# Side-chain changes in a nanobody designed against a DjlA N-terminal domain-containing protein

The target was the co-chaperone DjlA N-terminal domain-containing protein of a Chitinophagales bacterium.

Target sequence: MEENYIPKTEQEAWVGILFSCMASDMKLQDIETDVFTQTITKKEIFKSVLILPVYRDIMFAHSKAGSKGLIDICKSKISIDYTKTLFAIACEIVFADGKEAYMEDDMLHYLADALQIIKADKEKIIEVIRIKNKGNKLVEM

Starting nanobody, numbered sequentially: DVQLQASGGGSVQAGGSLRLSCVASQNLPEYATLGWYRQVPGSQRERVALIFFGFPKYAGSVEGRFTISRDNAKNSIYLQMNNLKPEDSAVYYCRAWDGRAYWGQGTQVTVSS

Backbone model:
């Protein structure tokens, strides 16, 4: 019997979900990996996370379950109070380059459904990230 | 302020090997994203290899031929390039990212047919 991955903490589940959204297109563009890394290393919620061991476990679980499968494994650890916060962070990572802000993203919609975020809130969050990302097109960047 | 110094470029015949080195002036955190990029004049810089949280990724055009590695004791990042082809000719740059990007100045690789 193969060992099934189960996140030990809510924070580990957050990392699993964010990785799944970032990795779903398989390109891992620099802007996405930079934003993911900054998120995991700088945000207060991840302060106690042992980043390298957690990332190793998540990458292995993702290779076995895929992005949707890993979201399914992790979703039960997410507190109801934080589902929209997590979704917003996922959008920030996935839309980091600004080019895909308006497109239907299959993985983000899967995540919203998995976290039971209603359509109205999902659409508002995506639109706020789109508005915020207009600054990412500054020429000097 | 981190400075990166790339070296190890040179001329080699097709099928040959080179090893590029990139030395950081300070320790980089273990989570730093490390990469090698290349650029041919008139083209955009392209990523050929990346270490992301300790795991390597490669561009399809170099997979199986190039190996990126890190030596923390020497603050160094390496690119082992085997079975080189003329289309691998470029200036190679190393990059480190730990919250801001640091770039090396580049080292020329020339592969003759």

All structures and outcomes below were computed, and none rests on a binding measurement.

## Round 1: F55V+K57M

According to the structural model, F55V+K57M in CDR2 increased binding, and the variant became the reference. V55 kept phenylalanine's packing on target Y55 and M59 but lost R56. Methionine, like lysine, lay against target L28, a greasy partner that may suit an uncharged chain better, although neither mutation was tested alone.

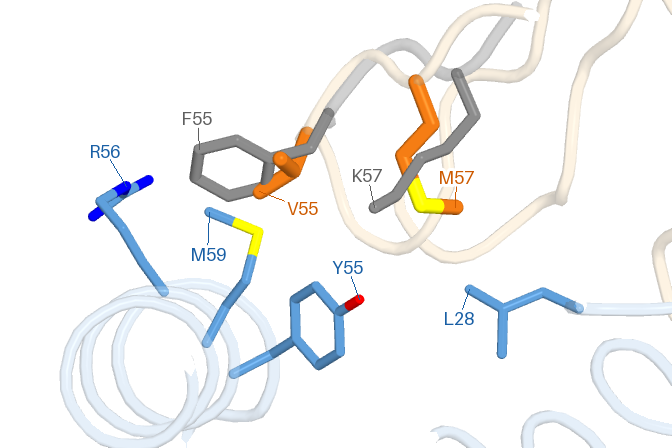
F55V+K57M beside target L28, Y55, R56 and M59, with old side chains gray, new ones orange and target residues blue. The close-ups each come from a single predicted structure, whose polar contacts are dashed; the discussion ignores those that don't recur across predictions.

## Round 2: R95I

R95I in CDR3 likely made a far poorer binder than the reference. Arginine had formed salt bridges with target D30 and D34, which isoleucine cannot do, and the variant could not be placed reliably. These aspartates appeared to need a positive partner.

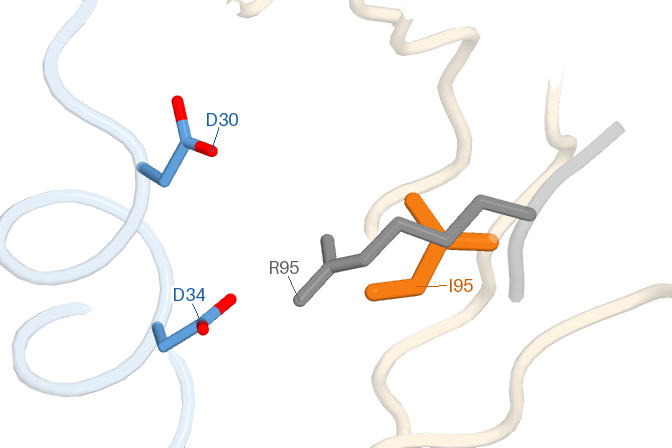
R95I with target D30 and D34.

## Round 3: F53Y+G99A

Carrying F53Y+G99A, the binder was predicted to bind far worse. Tyrosine retained F53's packing on target F36, T37, I51 and Y55, added L52 and hydrogen-bonded to T37. In CDR3, alanine lost glycine's faint contact with target Q38. These contacts did not explain so large a drop.

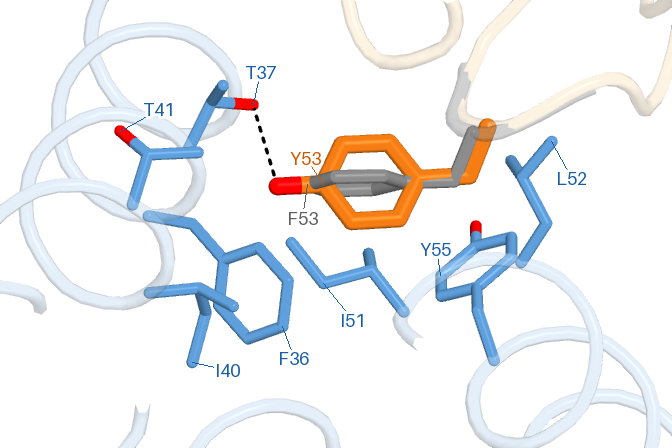
F53Y among target F36, T37, I51, L52 and Y55.

## Round 4: W97M

The W97M variant was expected to bind about as tightly as the reference, which was retained. Methionine in this CDR3 position still packed on target D34 and Q38 but lost T37 and tryptophan's hydrogen bond to D34. Binder R95 lost its hold on target D30, while the G99 backbone gained a hydrogen bond to target Q38. Tryptophan thus seemed replaceable.

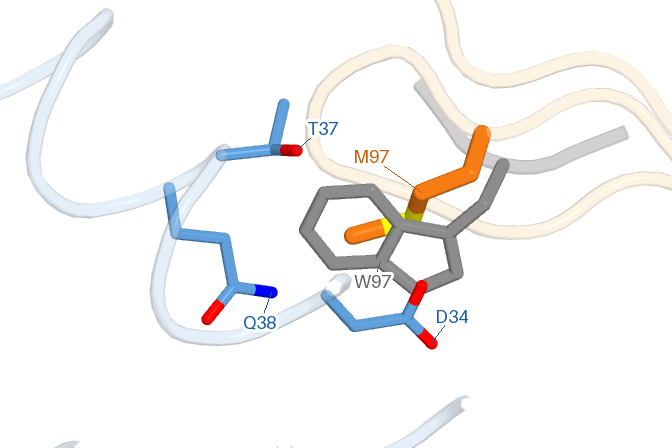
W97M with target D34, T37 and Q38.

## Round 5: Y31F+L50E

The Y31F+L50E form gripped the target far less tightly in the model and had no dependable pose. Y31 in CDR1 had rested on target T37 and T41, whereas binder L50 in CDR2 had made no stable contact. The lost hydroxyl or the new charge could have been responsible.

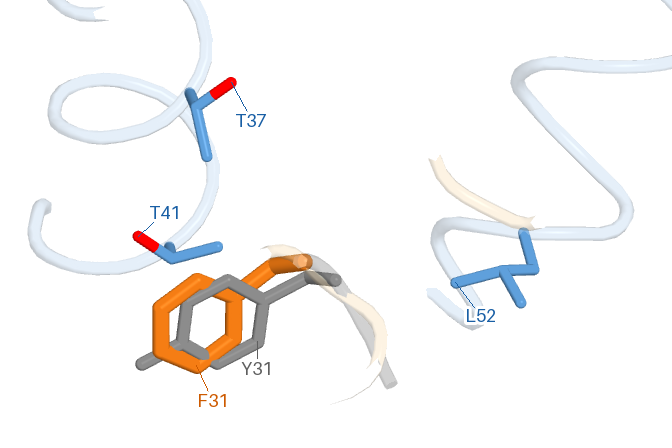
Y31F, laid onto the reference pose, near target T37, T41 and L52.

## Round 6: T33E

According to the model, T33E in CDR1 greatly decreased binding. The binder's threonine had only grazed target T37, yet with glutamate the complex became uncertain. A longer, negative side chain may have been crowded here or repelled by target D34.

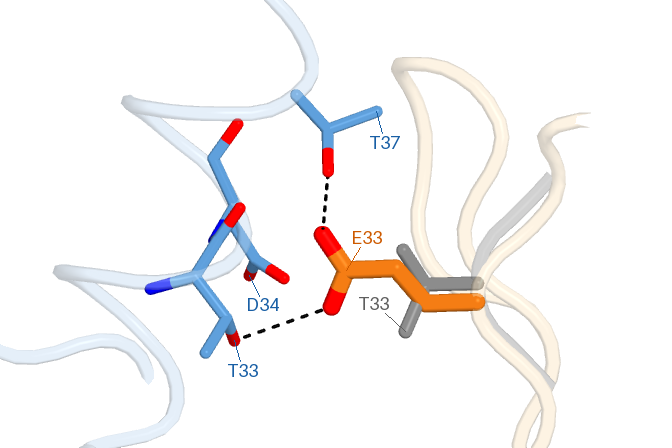
Binder T33E near target T33, D34 and T37.

## Round 7: L50P+F53G

L50P+F53G likely gave a much poorer binder. Glycine gave up F53's packing on target F36, T37 and I51 and merely brushed L52 and Y55. Binder position 50 still made no lasting contact. Emptying the hydrophobic site was a plausible cause, though proline may also have distorted CDR2.

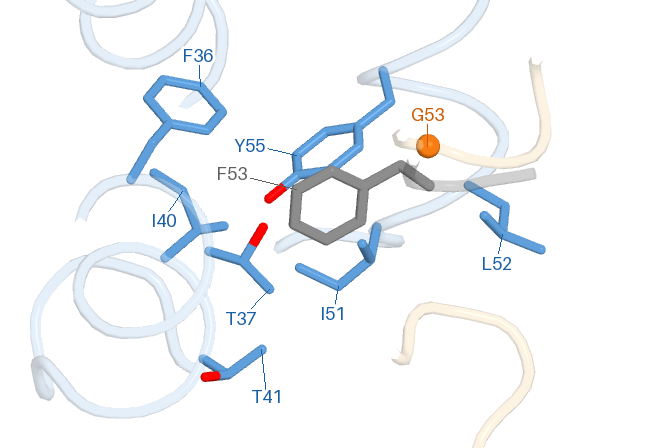
F53G among target F36, T37, I51, L52 and Y55.

## Round 8: W97F

Carrying W97F, the binder was predicted to bind better, and it became the reference. Phenylalanine packed on target D34 and T37 without tryptophan's hydrogen bond or Q38 contact, and binder R95 kept its salt bridge only to D34. The contacts offered no clear reason for the gain. Perhaps the smaller ring fitted more easily while preserving the T37 packing that methionine had lost.

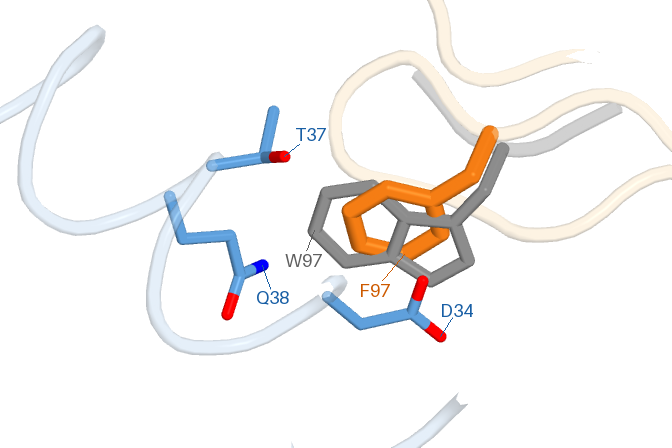
W97F with target D34, T37 and Q38.

## Round 9: F53N+G99F

The F53N+G99F variant was expected to bind far less tightly, and its position on the target was unresolved. Small, polar asparagine replaced the ring lying on target F36, T37, I51 and Y55, while a bulky ring replaced the glycine beside target Q38. Either could have disrupted the fit.

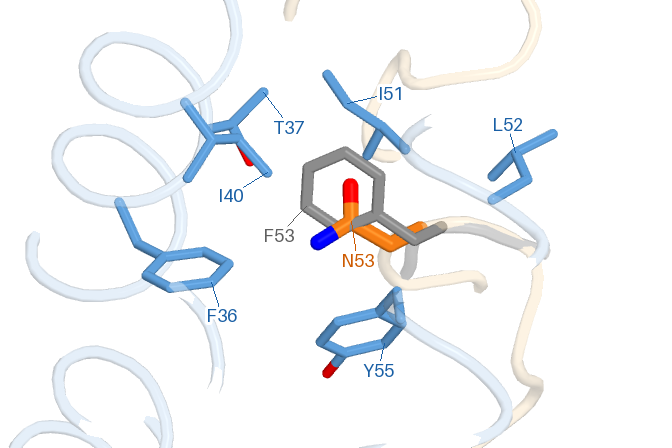
F53N among target F36, T37, I51, L52 and Y55.

## Round 10: F52Y+F53Y

The F52Y+F53Y form had a much weaker predicted grip. In CDR2, Y52 kept target M22 and T33 but traded F36 and Y55 for M59. Y53 hydrogen-bonded to target T37 but lost I51. The added hydroxyls may have displaced the rings on this largely nonpolar surface.

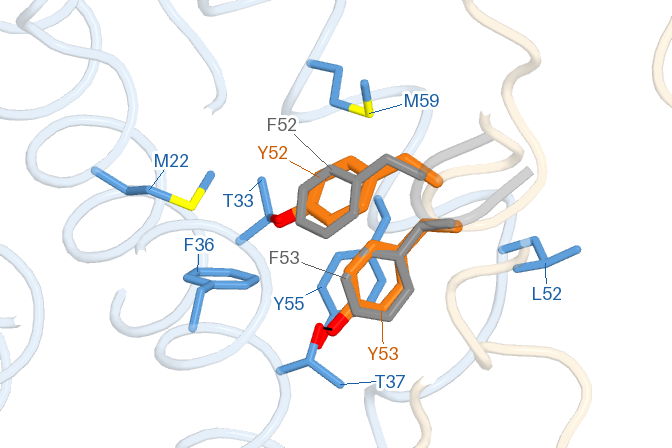
F52Y+F53Y with target M22, T33, F36, T37, Y55 and M59.

## Round 11: Y31R+F53M

In the structural model, Y31R+F53M sharply decreased binding. Arginine hydrogen-bonded to target T41 but left T37. Methionine kept target F36, T37 and Y55 and exchanged I51 for I40 and L52. Two flexible chains may have supported the interface less well than two rigid rings.

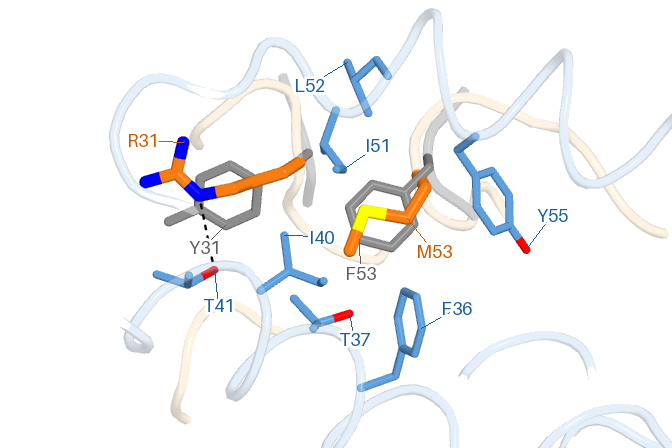
Y31R+F53M with target F36, T37, I40, T41, L52 and Y55.

## Round 12: F53Y+R95G

F53Y+R95G likely produced a far poorer binder, for which no trustworthy pose emerged. Glycine removed the salt bridge to target D34, consistent with round 2. However, tyrosine at 53, facing the patch around target F36, had already featured in large losses, so the cause remained ambiguous.

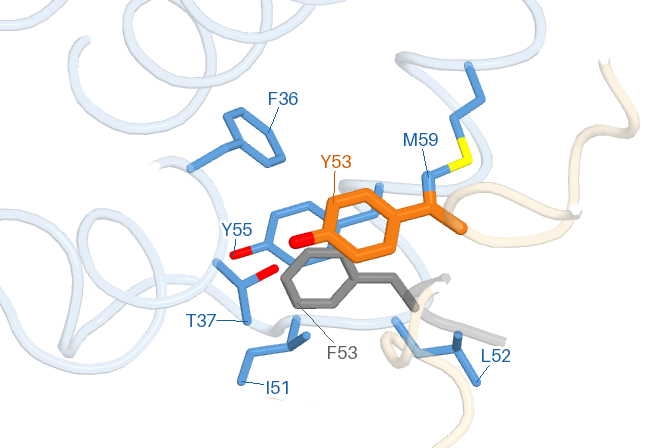
F53Y near target F36, T37, I51 and Y55.

## Round 13: Y31G

Carrying Y31G, the binder was predicted to bind far worse. Glycine scarcely reached target T37 and T41, which tyrosine had covered. New contacts from binder F52 to target F19 and from binder F53 to target I40 did not compensate. This lone mutation pointed to a need for the Y31 side chain, whether for packing or for loop shape.

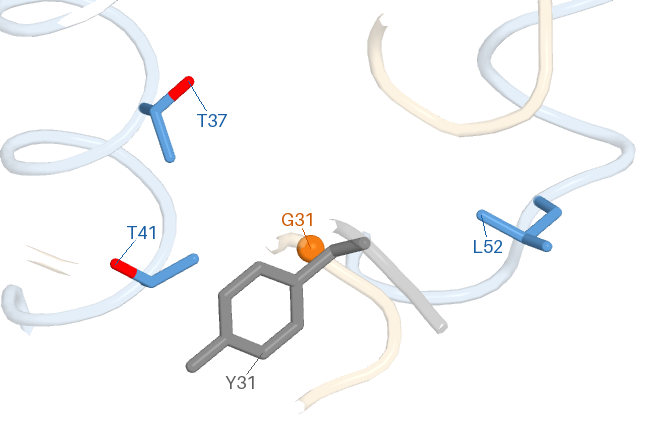
Y31G with target T37, T41 and L52.

## Round 14: Y31P+F53H

The Y31P+F53H variant was expected to bind much less tightly and could not be positioned with confidence. Proline removed the ring over target T37 and T41 and constrained the backbone. Histidine offered a smaller, more polar ring to target F36 and I51. Both plausibly contributed.

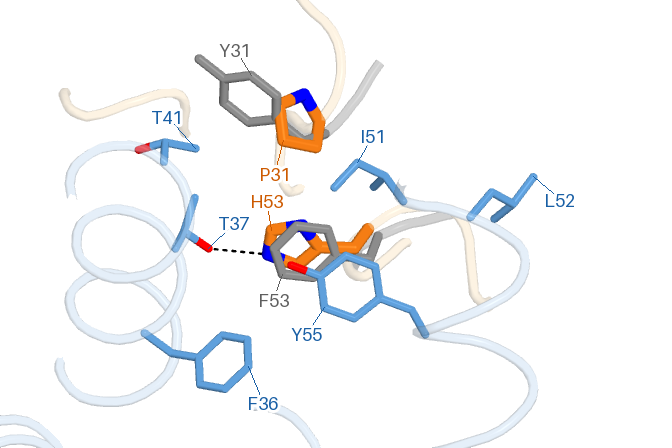
Y31P+F53H near target F36, T37, T41, I51 and Y55.

## Round 15: V55L+G99L

The V55L+G99L form gripped about as tightly in the model, and the reference stayed unchanged. L55 kept target M59 but lost target Y55. L99 packed on target K42 and hydrogen-bonded to Q38 through its backbone. Gains and losses may have cancelled, but both positions apparently had room for leucine.

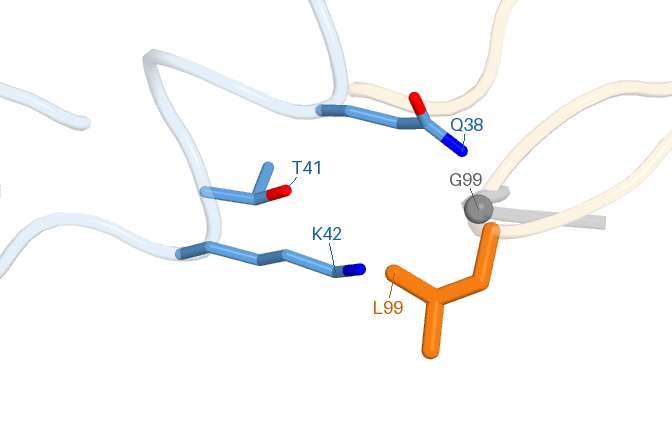
G99L with target Q38, T41 and K42.

## Round 16: E30M+F53W

According to the model, E30M+F53W increased binding, and both mutations were carried forward. In CDR1, methionine kept glutamate's contact with target L52 and added target L50. Tryptophan retained target F36, T37 and Y55, lost I51, reached I40, T41, L50 and L52, and hydrogen-bonded to T37. Binder F52 also gained target F19 and M59.

Broader hydrophobic coverage probably helped, although credit could not be divided between the mutations. The hydrogen bond alone was an unlikely explanation, since the poorly performing variants of rounds 3 and 10 also bonded to T37.

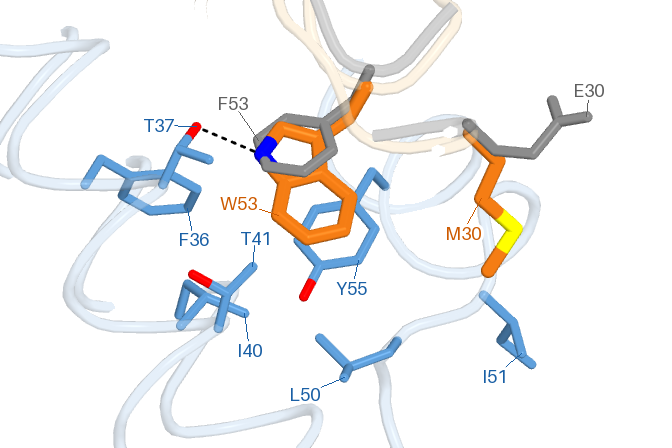
E30M+F53W with target F36, T37, I40, T41, L50 and Y55.

## Round 17: F52N+G54R

F52N+G54R in CDR2 likely made a far poorer binder, with an uncertain binding mode. Asparagine could hardly replace a ring packed on target F19, M22, T33, F36 and M59. Arginine also added bulk and charge where glycine had just skimmed target L52.

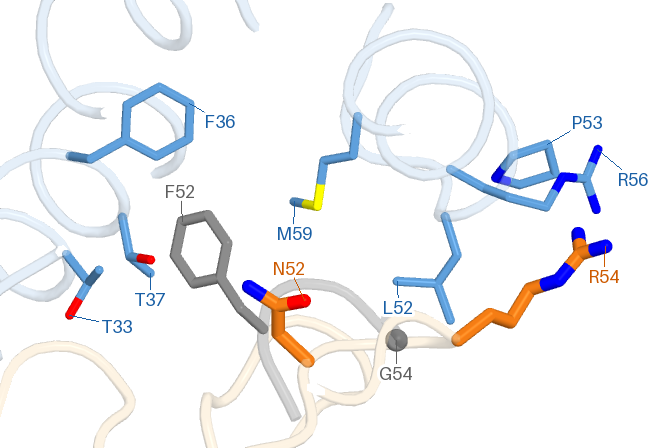
F52N+G54R, laid onto the reference pose, near target T33, F36, L52, R56 and M59.

## Round 18: Y31F+F52T

Carrying Y31F+F52T, the binder was predicted to bind far worse and lacked a reliable pose. Threonine was probably too small for the site around target M22 and F36. The lost hydroxyl at binder position 31, by target T37 and T41, may also have mattered, but Y31F was never tested alone.

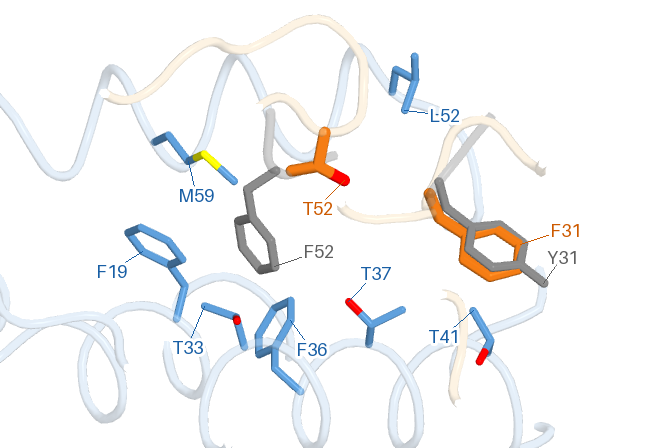
Y31F+F52T, laid onto the reference pose, near target F19, T33, F36, T37, T41 and M59.

## What the target asks of a binder

The best design was the round 16 reference, carrying E30M+F53W+F55V+K57M+W97F. Its interface was modelled with confidence, and it was predicted to bind far better than the starting nanobody.

Final sequence: DVQLQASGGGSVQAGGSLRLSCVASQNLPMYATLGWYRQVPGSQRERVALIFWGVPMYAGSVEGRFTISRDNAKNSIYLQMNNLKPEDSAVYYCRAFDGRAYWGQGTQVTVSS

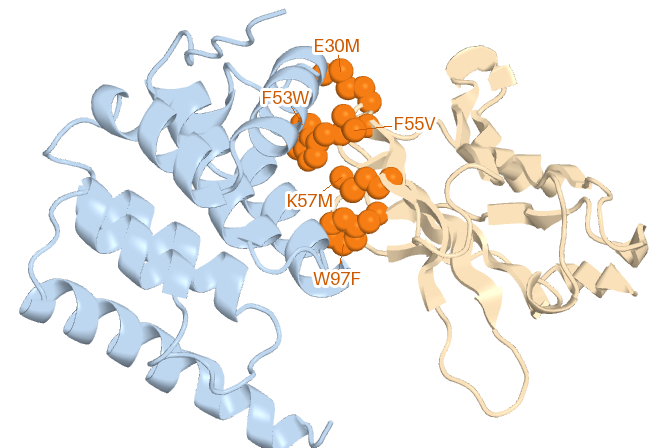
The final complex, with the target pale blue, the binder pale orange and side chains that differ from the start as orange spheres.

The predictions favored large hydrophobic rings on the helical surface around target F36, with phenylalanine at binder position 52 and tryptophan, or previously phenylalanine, at 53. Binder Y31 covered target T37 and T41, and phenylalanine was the preferred residue at 97, against target D34 and T37. Around these rings, the best design placed nonpolar side chains: M30 on target L50 and L52, V55 on target R56 and M59, and M57 on target L28 and M59.

The target's aspartates appeared to call for positive partners. Binder R95 paired with D34, while framework R47 and Y37, never varied, held D30 through a salt bridge and a hydrogen bond, respectively.

The predictions disfavored removing binder R95 or the Y31 side chain, and placing glutamate at binder position 33. They also disfavored every variant with a smaller or hydroxyl-bearing residue at 52 or 53, although these always came with a second mutation.